# Designing a minibinder for a ComF family protein

The target is a ComF family protein from Lactobacillaceae.

Target sequence: MSDPCYDCLRWEKDGQFKFINSAMYEYNPAMKDYMKRYKFAGDYRLRKVFSDQIHEQLKKQSAIIVPIPVGKDTVATRGFNQVTGLLENDRYLNLLSVRFDKKAIRQSAKNRQSRLLLDQPFEMIESQKNQVKNRAVLLVDDVYTTGTTIRHAAALIQQAGAASGKGFTLAR

Starting binder sequence: HKSKSEEEEEKKSLERFIKFLEIILEQREEKLKEVIKELKEAEESEEASEEEIEDYKREIKGIKRIIDFLREDIEDLKGE

Backbone model:
Amino acid sequence: MSDPCYDCLRWEKDGQFKFINSAMYEYNPAMKDYMKRYKFAGDYRLRKVFSDQIHEQLKKQSAIIVPIPVGKDTVATRGFNQVTGLLENDRYLNLLSVRFDKKAIRQSAKNRQSRLLLDQPFEMIESQKNQVKNRAVLLVDDVYTTGTTIRHAAALIQQAGAASGKGFTLAR
Amino acid sequence: HKSKSEEEEEKKSLERFIKFLEIILEQREEKLKEVIKELKEAEESEEASEEEIEDYKREIKGIKRIIDFLREDIEDLKGE
Repeated sequence: MSDPCYDCLRWEKDGQFKFINSAMYEYNPAMKDYMKRYKFAGDYRLRKVFSDQIHEQLKKQSAIIVPIPVGKDTVATRGFNQVTGLLENDRYLNLLSVRFDKKAIRQSAKNRQSRLLLDQPFEMIESQKNQVKNRAVLLVDDVYTTGTTIRHAAALIQQAGAASGKGFTLAR
Repeated sequence: HKSKSEEEEEKKSLERFIKFLEIILEQREEKLKEVIKELKEAEESEEASEEEIEDYKREIKGIKRIIDFLREDIEDLKGE
């Protein structure tokens, strides 16, 4: 029984999903210290600080869990997707990937119309597309800032025919 | 080669992170007590199915593993 957040209300005005994001923690200095070590220094052990608590929250959901992906460059450098690390105790669907042609899209963004099309950083993994049709989907990311990332993913889930979409993050 | 200002900031960050982990540890310890109590109530009432009792036991085991991890990590960080 909580009111939608301001960013969630903006998304509803755009005629998209009725999309609400839930966050466990504030993105305060302590959480930034955690992310510095876990995400940026690549300490995979630290996923265990929150993975059990995240499972406690997500096991109450009857939705398909879809993590926000990271690019291949990030995996090569960091060694893991920080979101799926937090989901180690949960079953999730690898439905989304980062578009390979991000740099090519940047080349084509010479006009305002092309720059609006650059907003979609993700693509569906074709072999998994039908698994969310008529299903409730829960999109999971590590930090909610403006909601742009999760909104882009929500648009793809809606296009695939999902019945509903919600967001869940460790922090905001 | 780090400046004294950078060393002080890293100390503060480490101390803040340790305190953060200690808060999480306390929350997990309280959750463990809660689930142990729920398991005992379920066993005594005989209203819970065997599957529900096993779920509590599995949850307790999982929480204990996280507590052990947090204690070890906090100890290691304090030894730095």

All structures and binding effects described here are computed, and none has been measured.

## Helix 1 near target D33

What is the call on binder mutation F17L: keep, cut or indifferent?

Result: Cut; predicted binding worsens. F17, on the binder's first helix, packs against target D33, Y34, R37 and L46, whereas leucine reaches only D33 and Y34. The salt bridge from binder D73 to target R45 also disappears, and new packing elsewhere does not compensate. With its neighbours unchanged, the smaller side chain probably leaves this patch underfilled.

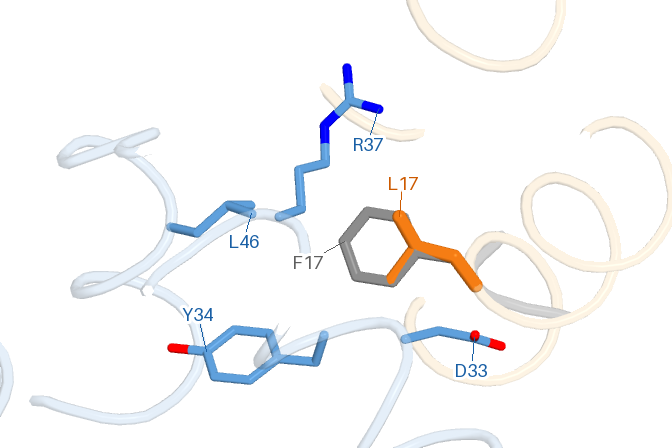
F17L beside target D33, Y34, R37 and L46, with the old side chain gray, the new one orange and target residues blue. Throughout, dashed lines are the polar contacts of just the one model drawn; the text goes by what most predictions agree on, which may be fewer bonds.

Would R16V/I63K bind any differently from the best design so far?

Result: Yes, it is predicted to bind far more weakly, with no reliable binding position. Binder R16 rests on target P29 and forms a salt bridge with D33, which valine cannot make. I63, on the second helix, only grazes target D52. The missing charge pair is a plausible cause, but the mutations are not tested separately.

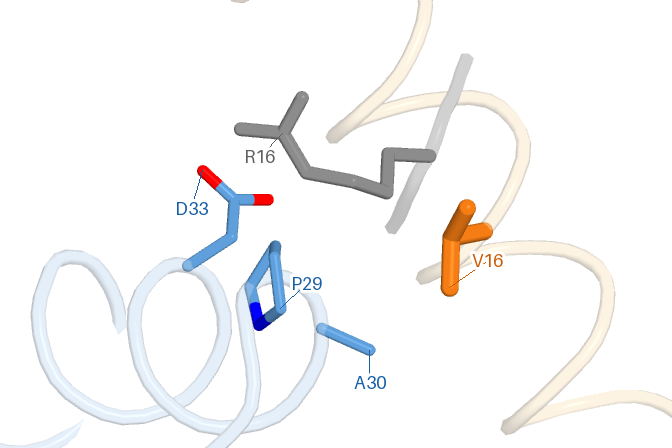
R16V with target P29, A30 and D33.

## Helix 2 near target R45 and L46

If we swap in F69H, does the binder hold onto the target any differently?

Result: Yes, it is predicted to lose much of its hold, and no convincing complex emerges. Binder F69 lies against target L46 and the long side chains of R45 and K48. Histidine keeps a ring but is smaller and more polar, so this single change suggests that the site needs a broad, nonpolar surface.

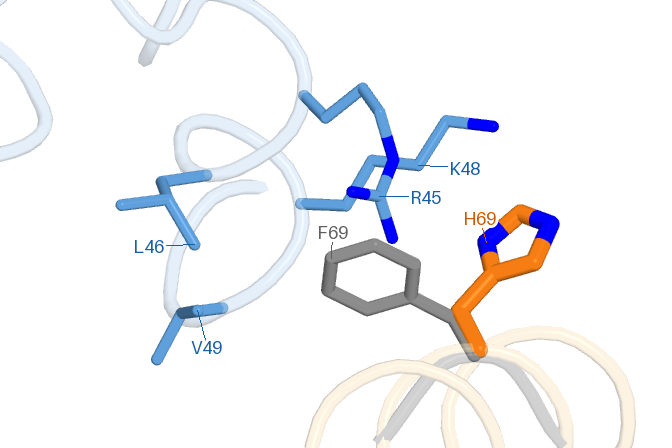
F69H laid onto the earlier design's pose, with target R45, L46, K48 and V49.

Is I63L/L77F a better binder, a worse binder or equivalent?

Result: A worse binder, by prediction. Binder position 63 loses its faint contact with target D52, while F77 merely brushes R37, D43 and L46. Binder R28 trades its salt bridges to target D52 and E56 for a hydrogen bond to the V49 backbone, and binder D76 pairs with target R45. The added bulk seems to buy little packing, though neither mutation can be blamed alone.

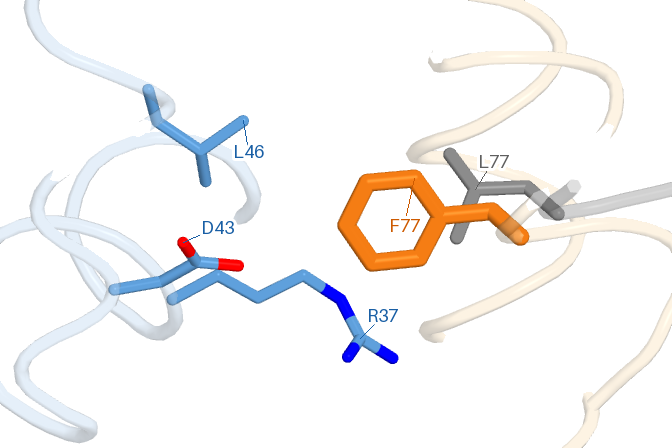
L77F with target R37, D43 and L46.

## Around target D52 and E56

Does R28Y/G79A enhance binding to the target?

Result: No, it greatly reduces predicted binding, leaving the binder's placement uncertain. R28, on helix 1, packs against target Q53 and pairs with the acidic D52 and E56. Tyrosine has no positive charge to offer them. Binder G79 makes no lasting target contact, so R28Y is the likelier cause, although this variant cannot prove it.

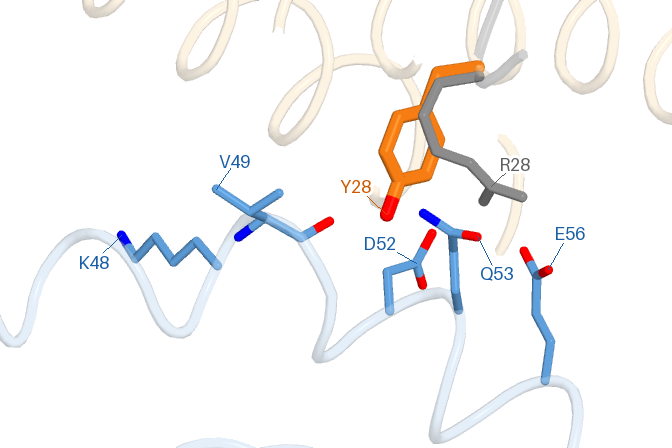
R28Y laid onto the earlier design's pose, with target K48, V49, D52, Q53 and E56.

What is the call on E59D: keep, cut or indifferent?

Result: Indifferent; predicted binding is about flat, and E59 stays. This helix 2 glutamate forms a salt bridge with target K59 but sits near the like charge of target E56. The shorter aspartate keeps the bridge and avoids that close approach, while binder F69 slips off target L46. Any gain and loss appear to be small or to cancel.

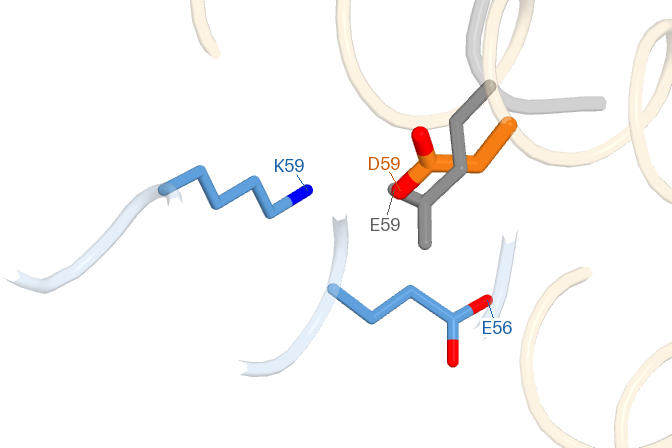
E59D with target E56 and K59.

Would I66S bind any differently from the best design so far?

Result: Yes, it is predicted to bind more strongly, and I66S is carried forward. Binder I66 presses on the charged target residues K48 and D52, whereas serine only skims them and V49. Binder R65 takes over from R28 in pairing with D52, F20 gains target M31, and E59 packs against target E56, while some helix 1 packing is lost. A small polar residue may suit this charged spot and let the helices settle differently.

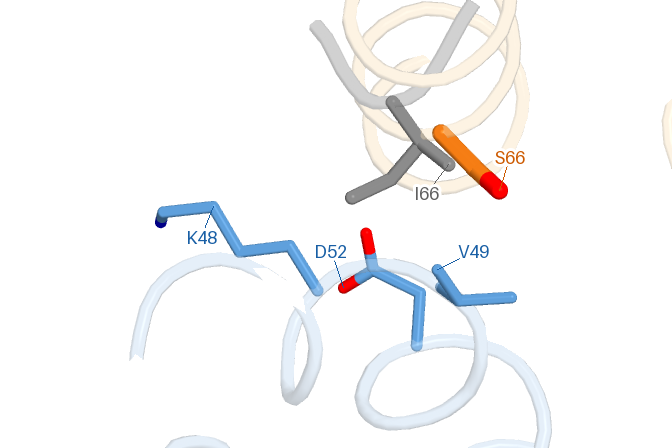
I66S with target K48, V49 and D52.

If we swap in I63Y/F69E, does the binder hold on any differently?

Result: Yes, its predicted hold is much weaker, and it finds no dependable pose. Binder I63 hardly meets target E56, but F69 now covers R45, L46, K48 and V49. Glutamate could in principle pair with the basic residues, yet it is a poor cover for leucine and valine. That reading agrees with F69H, although the bulky Y63 may contribute.

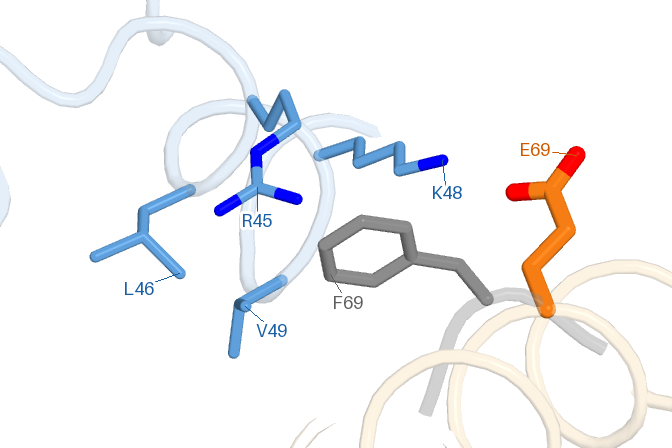
F69E with target R45, L46, K48 and V49.

Is E59H/G62S a better binder, a worse binder or equivalent?

Result: Equivalent in the prediction, so neither mutation is kept. Binder H59 hydrogen-bonds to target E56, removing the like-charge pairing but giving up the bridge to target K59. Binder S62 hydrogen-bonds to D52, which glycine barely reaches, and D52 switches its salt bridge from binder R65 back to R28. One polar network seems to replace another of similar value.

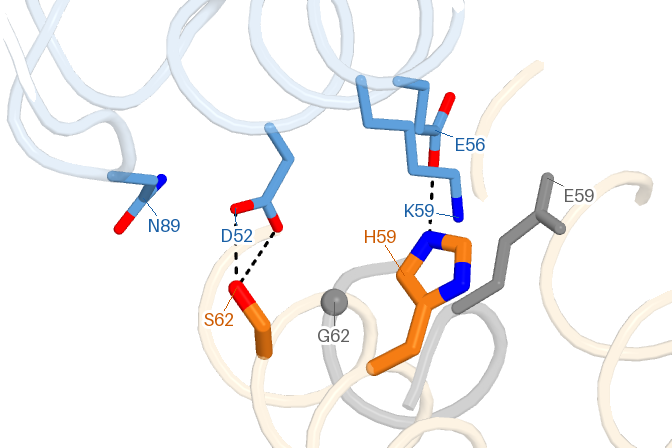
E59H/G62S with target D52, E56, K59 and N89.

## The hydrophobic patch and its polar border

Does L21F enhance binding to the target?

Result: No, it reduces predicted binding. Binder L21, on helix 1, touches only target V49, while phenylalanine also reaches Y34 and L46. Binder F17, one turn away, already occupies those residues, and F20 loses its contact with Y34. Adding a ring while F17 is present may crowd the patch.

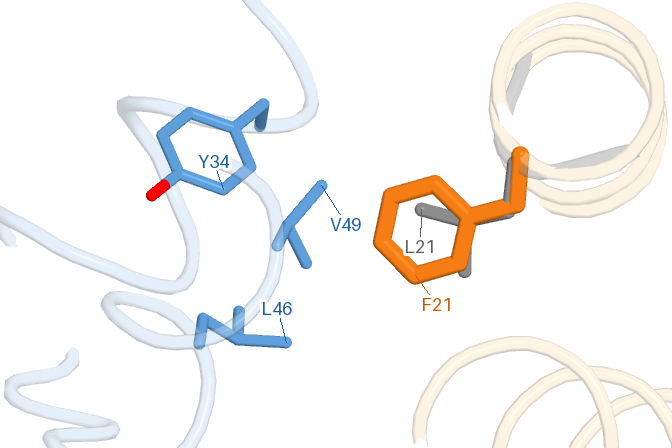
L21F with target Y34, L46 and V49.

What is the call on F17E/R28K: keep, cut or indifferent?

Result: Cut; predicted binding worsens sharply, and the complex cannot be modelled with confidence. Glutamate puts a charge where binder F17 packs against target Y34, R37 and L46. Lysine keeps the charge that R28 offers target E56, but has less reach and fewer ways to hydrogen-bond. F17E is the harsher chemical change, though either could matter.

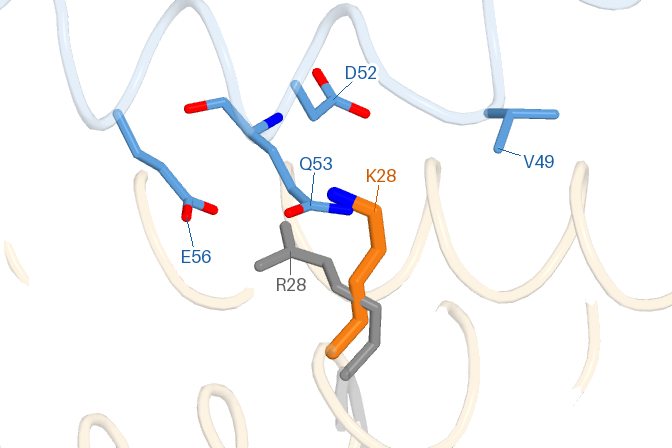
R28K laid onto the earlier design's pose, with target V49, D52, Q53 and E56.

Would G62K bind any differently from the best design so far?

Result: Yes, it is expected to bind far more weakly. Binder G62 lies near target D52, yet lysine forms no salt bridge there and only grazes D52 and H55. Binder R65 loses its own bridge to D52, and the packing of E59 on target E56 and F69 on target L46 disappears. Since serine is tolerated here alongside E59H, lysine's length or charge probably disturbs the fit of helix 2.

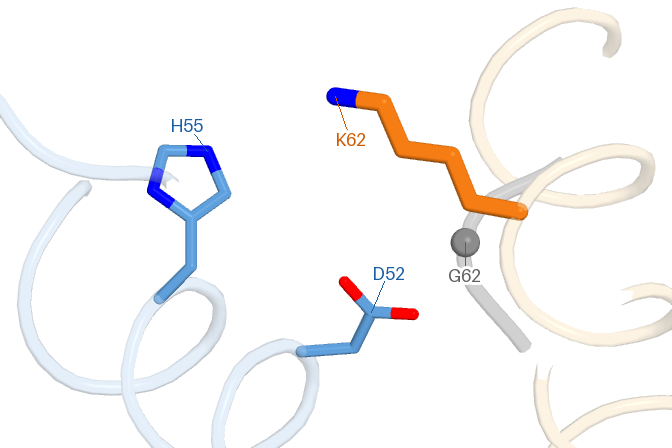
G62K with target D52 and H55.

If we swap in E59I/F69Q, does the binder hold on any differently?

Result: Yes, the prediction has it largely losing hold, with no trustworthy pose. Isoleucine at binder position 59 cannot pair with target K59, and glutamine replaces the ring covering target R45, L46, K48 and V49. Other changes at 59 have little effect, whereas F69H is costly by itself, so suspicion falls mainly on F69Q.

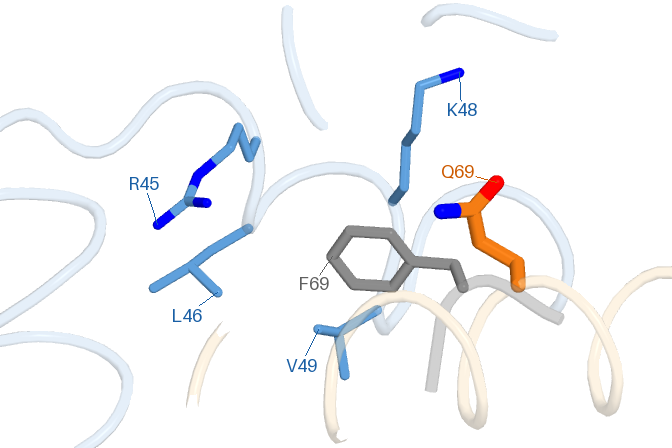
F69Q with target R45, L46, K48 and V49.

Is R28S/S66H a better binder, a worse binder or equivalent?

Result: A far worse binder in the prediction, with no settled place on the target. Serine is too short to reproduce binder R28's packing on target Q53 and cannot form its salt bridge to E56. Histidine returns bulk to binder position 66, beside target K48, V49 and D52, where shrinking the side chain helps. Either change could be responsible.

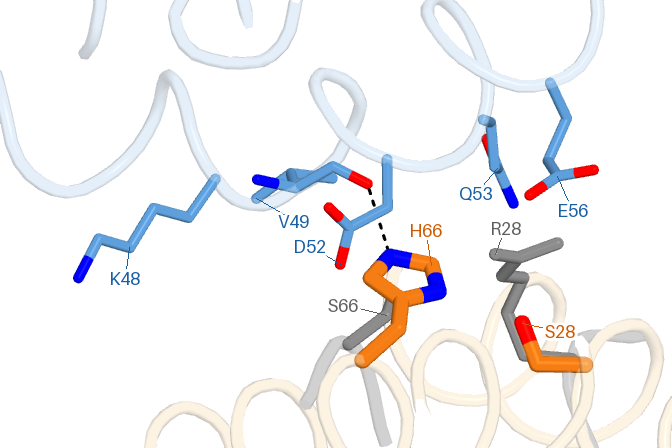
R28S/S66H with target K48, V49, D52, Q53 and E56.

Does F20P/F69D enhance binding to the target?

Result: No, predicted binding falls steeply, and no clear complex forms. Binder F20 packs against target A30, M31, Y34 and F50, and proline both removes that ring and is liable to kink helix 1. Aspartate at binder position 69 brings a short, charged side chain to target L46 and V49. Both helices lose a nonpolar anchor, so the blame cannot be divided.

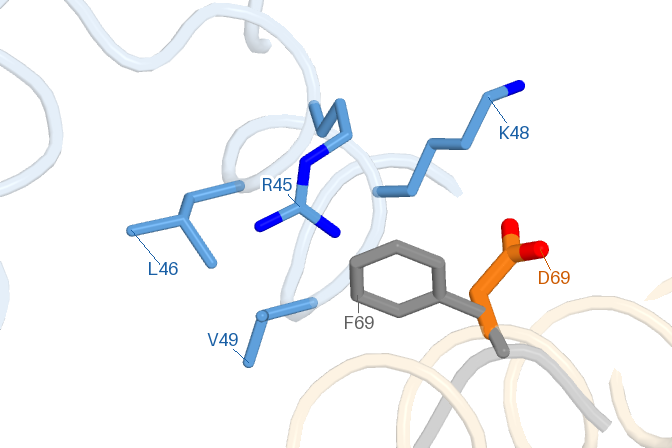
F20P/F69D laid onto the earlier design's pose, with target R45, L46, K48 and V49.

## Helix 1 against target Y34

What is the call on F17L/L21F: keep, cut or indifferent?

Result: Keep; predicted binding improves, and both mutations are carried forward. Binder L17 packs against target D33, Y34 and R37, giving up L46, while F21 extends from V49 to cover Y34 and L46. Binder F20 again loses Y34, and binder E80 gains a salt bridge to target R37.

Each mutation is unfavorable alone, although F17L alone is tested only without I66S. Together they move the ring one turn along the helix. Leucine probably makes room for F21, which in turn covers what leucine cannot reach.

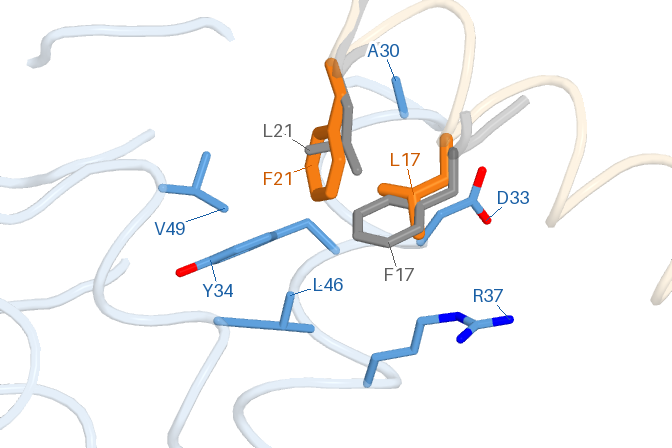
F17L/L21F with target A30, D33, Y34, R37, L46 and V49.

## What the target wants

The best design overall is F17L/L21F/I66S. It is predicted to bind far better than the starting design, with a confidently modelled interface.

Final binder sequence: HKSKSEEEEEKKSLERLIKFFEIILEQREEKLKEVIKELKEAEESEEASEEEIEDYKREIKGIKRSIDFLREDIEDLKGE

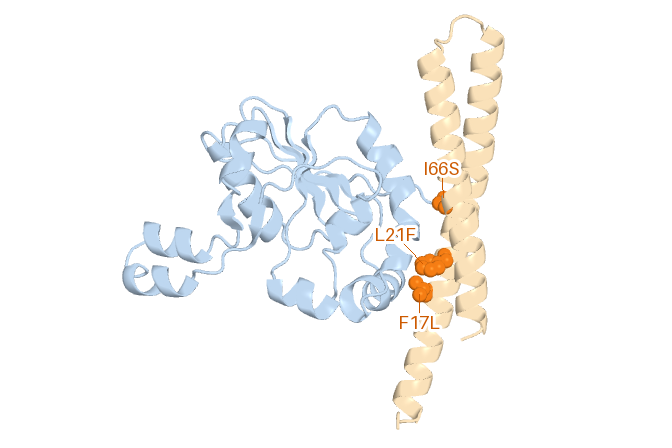
The whole final complex, with the target pale blue, the binder pale orange and side chains that differ from the start as orange spheres.

The predictions favor a well-fitted nonpolar core. Binder F20 covers target Y25, A30, M31 and F50, with binder I24 also on F50. L17 and F21 share the surface around target Y34, where one leucine and one ring fare better than a pair of either. On helix 2, F69 covers target R45, L46, K48 and V49, with binder L70 also on V49. Every polar or charged replacement tried at 69 fares badly.

Around that core, the predictions favor complementary polar contacts. Binder S13 and R16 engage target D33, R28 pairs with E56, R65 with D52, D73 with R45, and E80 with R37. The arginines at 16 and 28 look worth keeping, although they are only ever changed alongside other mutations. Binder position 59 accepts aspartate, or histidine together with S62.

Near target D52, the predictions favor small side chains: serine at binder position 66, and glycine or serine at 62. They argue against lysine at 62 and, less directly, against a charge at 17 or proline within helix 1. Neighbouring positions are best judged together, since more contacts from one side chain need not mean stronger predicted binding.